Antibody Fv variants against ribosomal subunit interface protein

The target was ribosomal subunit interface protein: MYYMQLTIKSTNMELLPDIKVYIEQKFGNLEKFLKRFSGKPIELQVEVGKPSQHHHKGEIFYAEANLILPGKEFRAVNNNYDLRVAIDRVREELARQIVKYKEVRIENRK

The starting antibody Fv, with its heavy and light chains each numbered sequentially, was: VH: QVQLVQSGAEVKKPGASVKVSCKAFGYTFTKYRIHWVRQAPGQGLEWVGWIYINLGATRYAQKFQGRVTMTRDTSISTAYMELSRLRSDDTAVYYCARSLSAPPHSSIGYWGQGTMVTVSS VL: DIQMTQSPSSVSASVGDRVTIACQASQSIVVFLNWYQQRPGKAPQLLIYKASNLQSGVPSRFSGSGSGTDFTLTINSLQPEDFATYYCQQDVSYPWTFGGGTKLEIK

Backbone model:
């Protein structure tokens, strides 16, 4: 049985346990969109961070994720003053790309 | 310490193919992307694409799609770039380079010494 | 493709000077901007990633700033080894693209 392997890293910030759990929960359900790749290696690589150590006022976080399949890569990036919002937007953008990729593949079979 | 060592210079005729190697030292080869970047004589830098070593997944700049193939052999920690149907404007130094950090981090951090590929009739 | 425009294309300066190099993206790249130094006959070397983060081993006289479309590399108190060509590069949207370079020459 093959599962999506999730890796999480941080840059210019500490990866607190509550953020780690939030990412795991938010991204963990993307496997449902990828059922036809069941049995193949899938990697989801997530980074959260601050873009600069020098910017303190109105701190902006970024989130970035790559979902990697054999022969295909999906990528999303976002920033927000609220890290959880940035994470949410990255996850939703990946979901949108996966849905569009599935639509194109279904159309090509016809 | 991270080191990338590339194969030697190549001279090719138009229409031929070239395969450049890039041997990695000093890190876990499978964890990272290897980028290929070229530089024509007296010109700037142009990104060709990357390969993610663990899964062999690739991304190519559209202008090279259909002519470039990036592969790897994990048993000898070596990445390859093959460019086919060579033209004179493919004459350049070709660099392999590792991402600074594991994916999704995309900044290019460590560069090989470059391989000159000359395409002339 | 995202176009990266560097200015100036060349600059002459003396040891000890402060030099500023600009980089403009044709659309927002947020902070996904890297700076590279290339000495003649050598491979590029990463100076700064994510607009303002100094790579390990890079002297503190180098700094980067900016977000969105306008970015700056600053070299304070120029040293003899800093005479090279400098490139900016975006890694937000494929294909990754570089600026045309800025050649920093000794006056």
């Amino acid at each position: 049985m093959y599962y999506m392997q999730l890796t999480i890293k941080s840059t210019n910030m500490e990866l607190l346990p509550d953020i780690k759990v939030y990412i795991e929960q938010k991204f963990g359900n993307l496997e449902k969109f990828l059922k036809r790749f069941s049995g193949k290696p899938i990697e989801l690589q997530v980074e959260v961070g601050k873009p600069s150590q020098h910017h303190h006022k109105g701190e902006i976080f970024y989130a970035e994720a790559n979902l990697i399949l054999p022969g295909k890569e999906f990528r999303a990036v976002n920033n927000n003053y609220d890290l959880r919002v940035a994470i949410d937007r990255v996850r939703e953008e990946l979901a949108r790309q996966i849905v569009k990729y599935k639509e194109v593949r279904i159309e090509n079979r016809k | 310490q991270v080191q990338l060592v590339q194969s030697g210079a190549e001279v090719k005729k138009p229409g031929a193919s070239v395969k450049v190697s890039c041997k990695a030292f000093g890190y876990t080869f499978t964890k990272y992307r290897i980028h290929w970047v070229r530089q024509a004589p007296g010109q700037g830098l142009e990104w060709v694409g990357w390969i993610y070593i663990n899964l062999g997944a690739t991304r190519y700049a559209q202008k090279f799609q259909g002519r470039v193939t990036m592969t790897r052999d994990t048993s000898i920690s070596t990445a390859y770039m093959e460019l086919s149907r060579l033209r004179s404007d493919d004459t350049a130094v070709y660099y392999c380079a590792r991402s600074l950090s594991a994916p999704p981090h995309s900044s290019i951090g460590y560069w090989g010494q470059g391989t000159m590929v000359t395409v002339s009739s | 493709d995202i176009q990266m425009t560097q200015s100036p294309s060349s600059v002459s300066a003396s040891v000890g000077d402060r030099v500023t190099i600009a980089c403009q993206a044709s659309q927002s790249i947020v902070v996904f901007l890297n700076w590279y130094q290339q000495r003649p006959g050598k491979a590029p070397q990463l100076l700064i990633y994510k607009a303002s983060n100094l790579q390990s081993g890079v002297p503190s006289r180098f700094s980067g700033s900016g977000s969105g479309t306008d970015f700056t590399l600053t070299i304070n108190s120029l040293q003899p080894e800093d005479f090279a060509t400098y490139y900016c590069q975006q890694d937000v949207s494929y294909p990754w693209t570089f600026g045309g370079g800025t050649k920093l020459e000794i006056k």

Every structure and every effect on binding described here was predicted by computation, and none was measured.

Round 1 paired heavy P104Y with light Y94R. Heavy Pro104, in CDR-H3, had rested on the target's strand residues Gln45, Val46, Glu47, Glu64 and Asn66, while light Tyr94, in CDR-L3, had lain against target Glu73 and hydrogen-bonded to it. The predicted call on binding was worse than the start, which remained the running best. The variant could not be placed reliably on the target, so its contacts offered no explanation, and either mutation could have been responsible.

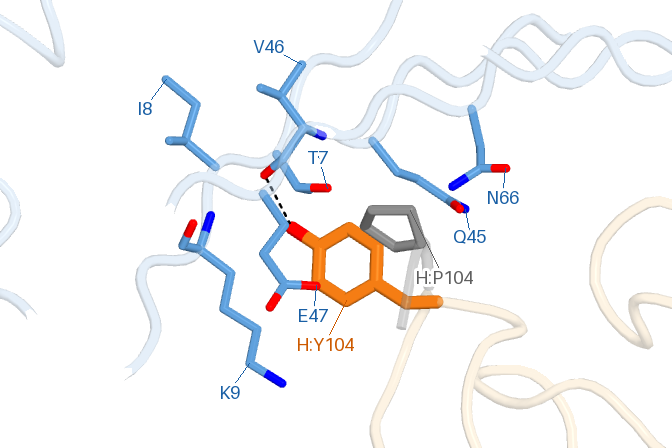
Heavy P104Y is shown near target Gln45, Val46, Glu47 and Asn66, with the old side chain gray, the new one orange and the target's residues blue. Throughout, dashed lines are the polar contacts of just the one model drawn; the text follows the consensus of the predictions, so the two can differ.

Round 2 made heavy S101Y in CDR-H3, where the serine had formed a hydrogen bond with target Lys9. Carrying this mutation, the binder was expected to attach less firmly. The tyrosine leaned on Lys9 without bonding to it, and the backbone of neighbouring heavy Ala102 lost its own hydrogen bond to that lysine. A bulky ring was probably a poorer neighbour for the charged amino group than a small polar side chain.

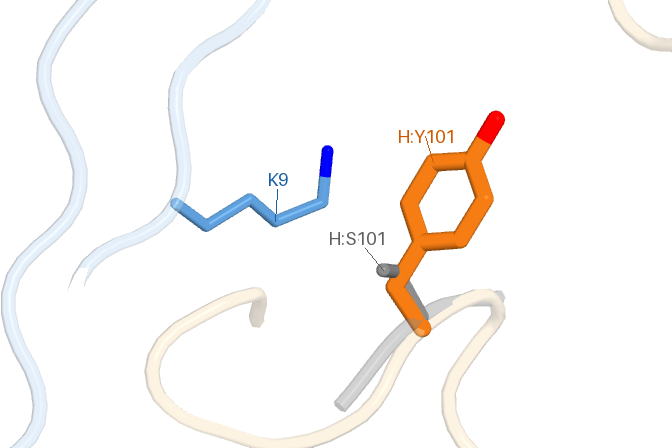
Heavy S101Y is shown beside target Lys9.

Round 3 tried heavy S106Y, at a CDR-H3 serine that had only grazed target Glu64 and Arg75. Were the binder to take it on, the computed result would be essentially no change in binding, and it was not kept. The tyrosine hydrogen-bonded to target Asn66 and Glu73 and lay against Asn66 and Arg75, and heavy His105 gained a bond to target Glu47. However, heavy Arg59 and light Asn53 lost their bonds to the target's backbone, and heavy Pro104 left target Val46. The gains and losses seem to have cancelled.

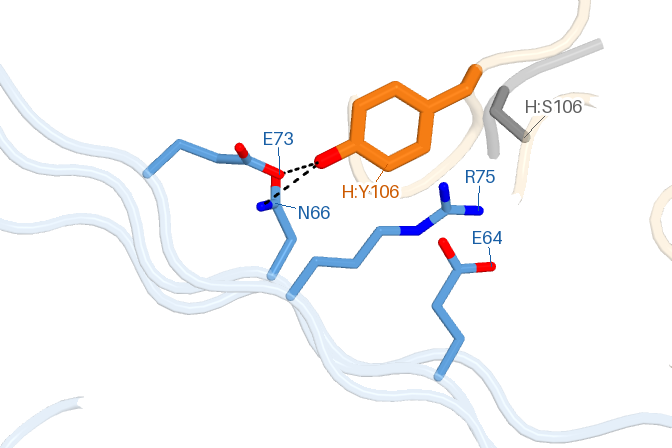
Heavy S106Y is shown with target Glu64, Asn66, Glu73 and Arg75.

Round 4 combined heavy L55P and heavy H105P. Leu55, in CDR-H2, had nestled against target Pro41, Glu43 and Ile68, whereas His105, in CDR-H3, had hardly reached target Lys9 and Glu47. Against the target, this form was predicted to perform far worse than the running best. No dependable model of the complex emerged. Proline restricts the backbone and lacks leucine's reach, so it may have disrupted the CDR-H2 contact, but this round alone could not separate the two mutations.

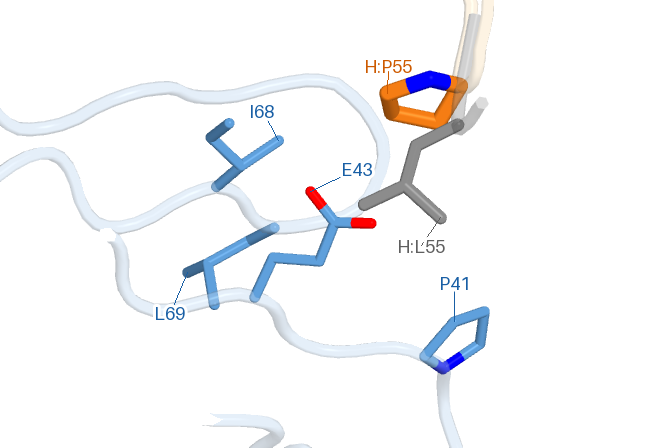
Heavy L55P is shown with target Pro41, Glu43, Ile68 and Leu69.

Round 5 brought heavy H105R together with light Y94F. The histidine had been at the fringe of target Lys9 and Glu47, and the tyrosine had been hydrogen-bonded to target Glu73. It seemed from the prediction that the pair left affinity lower. Heavy Arg105 formed a salt bridge with target Glu47 and bonded to target Thr11 and the backbone of Ser10, while light Phe94, lacking the hydroxyl, lay against target Arg75. Target Glu73 gained heavy Arg33 and Trp50 as polar partners but lost its salt bridge to heavy Arg59. Heavy Ser101 also let go of target Lys9, and heavy Pro104 of target Glu64. This reshuffling may have cost more than the new bonds supplied.

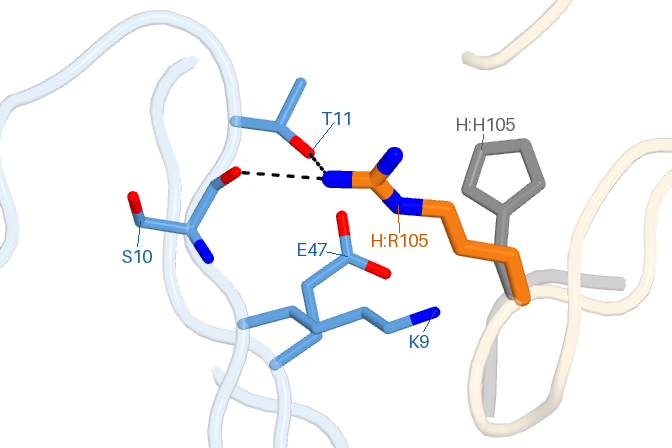
Heavy H105R is shown with target Lys9, Ser10, Thr11 and Glu47.

Round 6 made heavy L55K alone, replacing the leucine that had covered target Pro41, Glu43 and Ile68. The computed verdict on binding was worse. The bound arrangement was too uncertain to yield contacts. Although a lysine might have paired with Glu43, the nonpolar Pro41 and Ile68 plausibly favored a branched hydrocarbon over a flexible, charged chain.

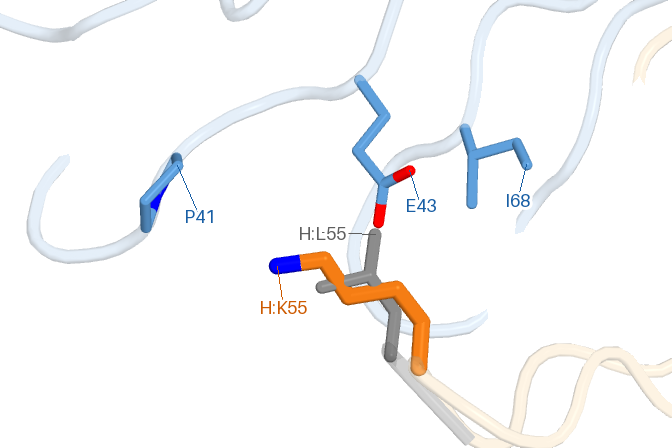
Heavy L55K is shown with target Pro41, Glu43 and Ile68.

Round 7 tested heavy S101D, at the serine that had hydrogen-bonded to target Lys9. With aspartate there, the binder was predicted to attach about as firmly as before, and the serine stayed. The aspartate made a salt bridge with Lys9. Charged groups give up favorable contact with water when they pair, which may be why the bridge was worth no more than the hydrogen bond.

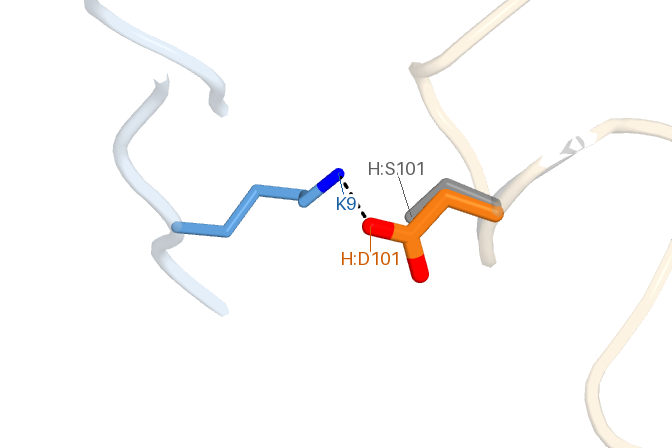
Heavy S101D is shown beside target Lys9.

Round 8 joined heavy L55F to heavy P103L. Leu55 had sat on target Pro41, Glu43 and Ile68, and Pro103, in CDR-H3, on target Gln45. Had the binder adopted both, the expected result would have been a loss of binding. The modelling did not settle on a trustworthy complex. Both side chains grew, so crowding was possible, but neither could be singled out.

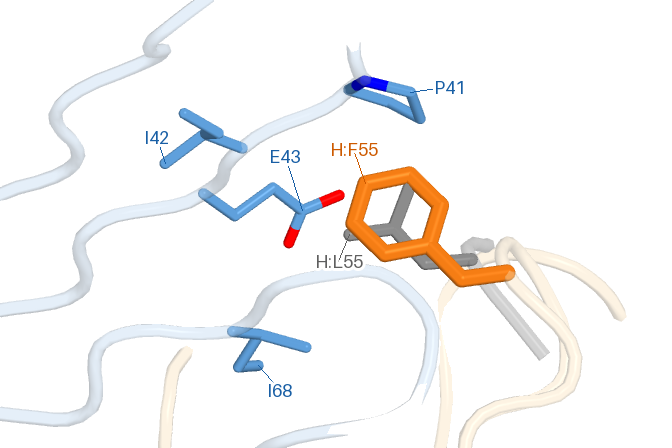
Heavy L55F is shown with target Pro41, Ile42, Glu43 and Ile68.

Round 9 made heavy A102Q, at a CDR-H3 alanine whose backbone had hydrogen-bonded to target Lys9. In the prediction, this form performed on a par with the running best and was set aside. Glutamine kept the same bond and added no contact, which suggested that the side chain mattered little where the main chain did the work.

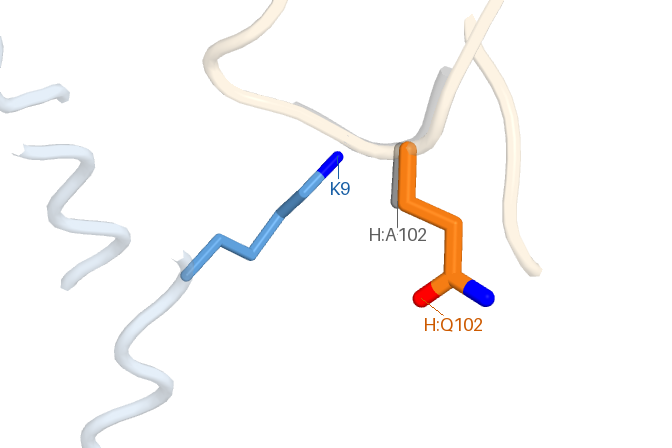
Heavy A102Q is shown beside target Lys9.

Round 10 combined heavy R59S with light F32P. Heavy Arg59, in CDR-H2, had held target Glu73 by a salt bridge and a hydrogen bond to its backbone, and light Phe32, in CDR-L1, had pressed against target Tyr62 and Val77. The pair appeared to leave computed affinity far lower. No reliable placement on the target was found. Removing a charge pair and an aromatic contact at once probably weakened the hold of both chains, though the share of each was unknown.

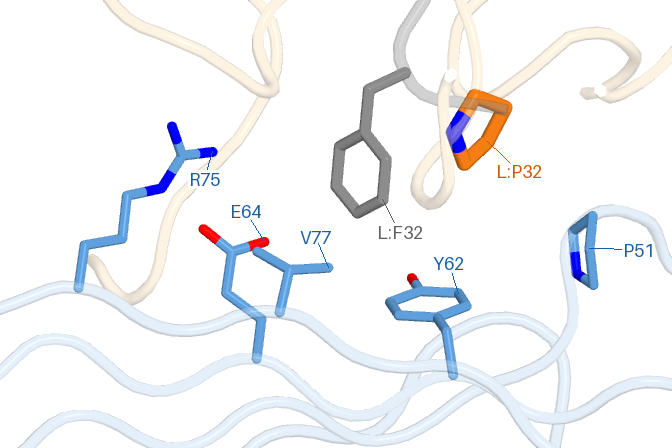
Light F32P is shown with target Pro51, Tyr62, Glu64, Arg75 and Val77.

Round 11 tried heavy H105P alone, replacing the histidine that had merely brushed target Lys9 and Glu47. The predicted call on binding was better, and this variant became the running best. The proline settled against target Asn66, although hydrogen bonds were lost from heavy Arg33 to Asn66 and from the heavy Ala102 backbone to Lys9. Its ring may have steadied CDR-H3 in a shape that suited the target's strands. The result also pointed to heavy L55P, alone or in combination, as the likely trouble in round 4.

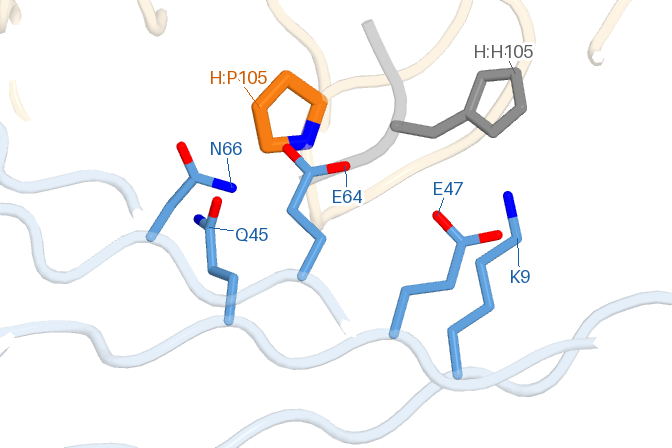
Heavy H105P is shown with target Lys9, Gln45, Glu47, Glu64 and Asn66.

Round 12 added heavy P104H to that design, in which Pro104 had touched target Lys9, Gln45, Val46 and Glu47. Carrying the histidine, the binder was expected to hold on with about equal firmness, and the mutation was not retained. His104 stayed against target Gln45, Val46 and Glu47, left Lys9 and hydrogen-bonded to Asn66. Heavy Ser106 gained a bond to target Glu64, and light Val92 met target Val77. The position apparently had room for a larger polar residue without profiting from it.

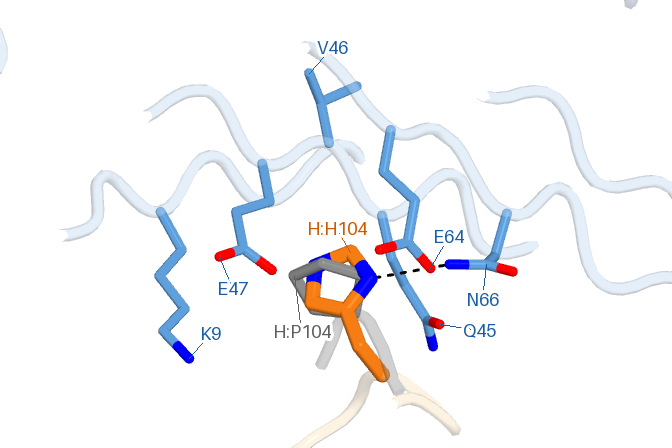
Heavy P104H is shown with target Lys9, Gln45, Val46, Glu47, Glu64 and Asn66.

Round 13 paired heavy P103E with light V92G. The proline had rested on target Gln45, and the valine, in CDR-L3, had bonded through its backbone to target Arg75. Were the binder to accept both, the modelled result would be no real change in binding, so neither went forward. Heavy Glu103 still lay on Gln45, and light Gly92 kept the bond to Arg75, which needed no side chain. Preserving these contacts was presumably enough.

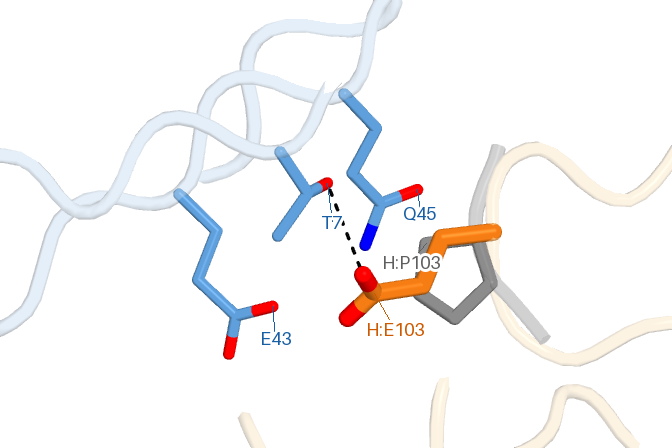
Heavy P103E is shown with target Thr7, Glu43 and Gln45.

Round 14 made heavy L55F by itself, at the leucine lying over target Pro41, Glu43 and Ile68. Against the target, the phenylalanine form was computed to do worse than the running best. It touched the same residues. Elsewhere, light Phe32 reached target Glu64 and light Val92 reached target Val77, while light Tyr94 came away from target Arg75. The contacts did not clearly explain the loss, but a flat ring may have fitted this patch less well than leucine's branched tip.

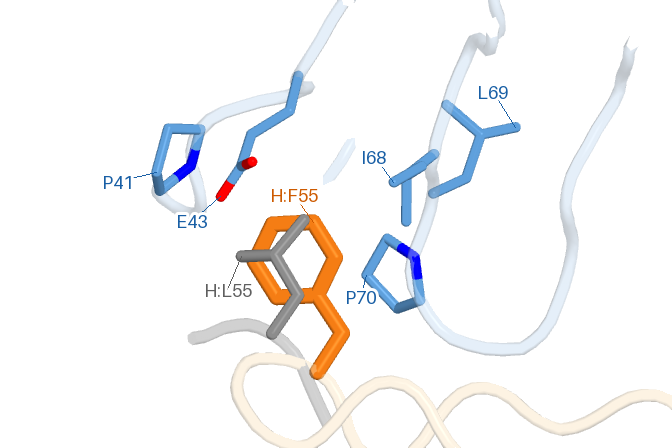
Heavy L55F is shown with target Pro41, Glu43, Ile68, Leu69 and Pro70.

Round 15 tested light D91N in CDR-L3, where the aspartate's backbone had hydrogen-bonded to target Arg75. The mutation seemed to leave predicted affinity about where it was, and it was dropped. Asparagine made the same backbone bond, so the negative charge had probably contributed little despite the nearby arginine.

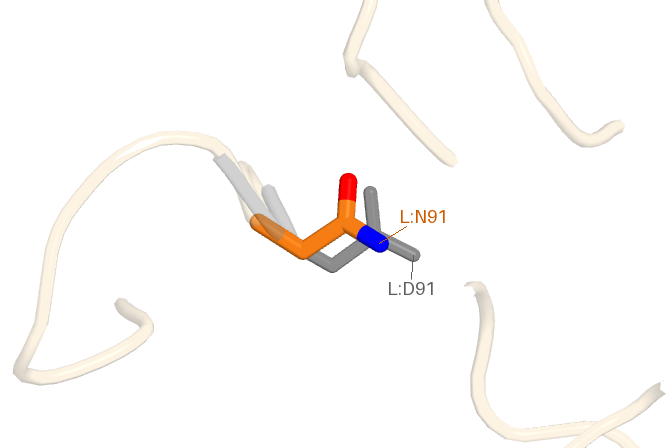
Light D91N is shown with no target residue close enough to be drawn.

Round 16 combined heavy P103V and light W96F. The proline had touched target Gln45, while the tryptophan, in CDR-L3, had made no consistent contact with the target. The computed verdict on binding was better, and both mutations joined heavy H105P in the running best. Heavy Val103 spanned target Thr7 and Gln45, and light Phe96 lay against target Arg75. Heavy Tyr52 also gained a hydrogen bond to Gln45, and light Val92 a contact with target Val77. Valine may have covered more of the strand surface, and the smaller ring may have let CDR-L3 sit closer, but neither was tested alone.

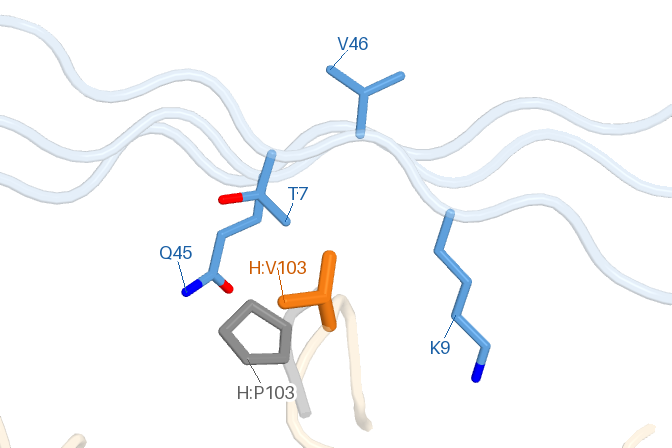
Heavy P103V is shown with target Thr7, Lys9, Gln45 and Val46.

Round 17 made heavy V103L and heavy P104G. Val103 had contacted target Thr7 and Gln45, and Pro104 had contacted target Gln45, Glu47 and Glu64. Bearing both, the binder was predicted to attach about as firmly, and the running best stood. Leu103 extended to target Lys9, and the Gly104 backbone bonded to Gln45. Heavy Ala57 met target Gly71, and heavy Pro105 and Ser106 engaged target Arg75, but heavy Tyr52, heavy Ser101 and light Asn53 gave up hydrogen bonds. Those losses, perhaps with glycine's flexibility, may have offset the gains.

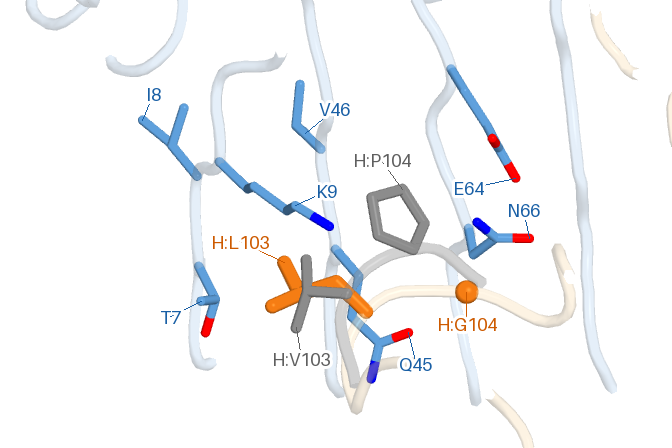
Heavy V103L and P104G are shown with target Thr7, Lys9, Gln45, Glu64 and Asn66.

Round 18 paired heavy P104S with light V30I. The proline had lain on target Gln45, Glu47 and Glu64, and the valine, in CDR-L1, on target Asn79. When the binder took on both, the predicted result was an improvement in binding, and they were carried forward. Heavy Ser104 hydrogen-bonded to Glu64, and light Ile30 reached target Asn78 as well as Asn79. The heavy Val103 backbone bonded to target Asn66 and heavy Pro105 met target Arg75, while heavy Ser101 lost its bond to target Lys9 and light Phe96 left Arg75. A small hydroxyl facing a carboxylate and a slightly longer nonpolar chain could each have helped, but their effects were not separated.

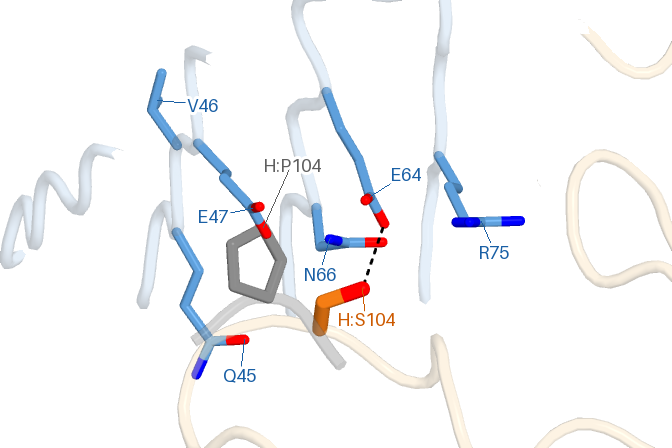
Heavy P104S is shown with target Gln45, Glu47, Glu64, Asn66 and Arg75.

The best design overall came from round 18 and carried heavy P103V, P104S and H105P with light V30I and W96F. It was predicted to bind far better than the start, and its interface was modelled with confidence.

Its sequence was: VH: QVQLVQSGAEVKKPGASVKVSCKAFGYTFTKYRIHWVRQAPGQGLEWVGWIYINLGATRYAQKFQGRVTMTRDTSISTAYMELSRLRSDDTAVYYCARSLSAVSPSSIGYWGQGTMVTVSS VL: DIQMTQSPSSVSASVGDRVTIACQASQSIIVFLNWYQQRPGKAPQLLIYKASNLQSGVPSRFSGSGSGTDFTLTINSLQPEDFATYYCQQDVSYPFTFGGGTKLEIK

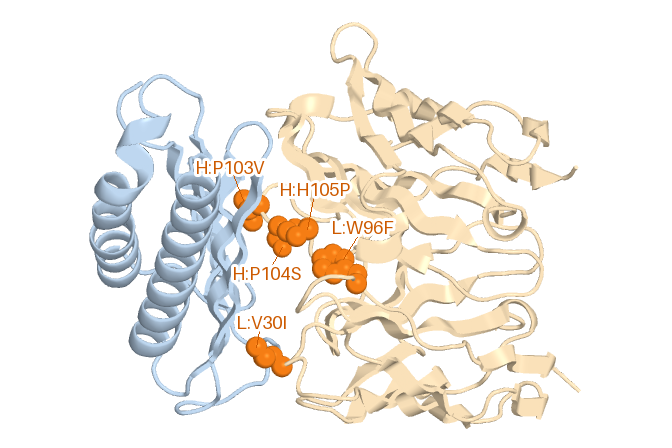
The whole final complex is shown with the target pale blue, the binder pale orange and the side chains that differ from the start as orange spheres.

Against this target's strands, the predictions favored compact side chains in CDR-H3. The best design had an aliphatic residue at heavy 103 over target Thr7, Lys9 and Gln45, a small hydrogen-bond donor at heavy 104 facing target Glu64, and proline at heavy 105, the only retained mutation shown to help alone. In CDR-H2 they favored leucine at heavy 55 on target Pro41, Glu43 and Ile68. Heavy Tyr52 and Asn54 bonded to target Glu43, heavy Arg33 bonded to target Gln45 and heavy Trp50 lay on target Glu73, though these were never varied.

The favored design also held target Glu73 between a positive charge at heavy 59 and a tyrosine at light 94. It placed an aromatic ring at light 32 on target Tyr62 and Val77, and isoleucine at light 30 on target Asn78 and Asn79. The evidence for these preferences came from paired mutations. Light 91 and 92 bound target Arg75 through their backbones and tolerated the substitutions tried.

The predictions argued against proline, lysine or phenylalanine at heavy 55, against tyrosine at heavy 101 and, less certainly, against removing the partners of target Glu73 or the ring at light 32. Extra hydrogen bonds and salt bridges often brought no predicted gain, particularly when they displaced contacts already in place.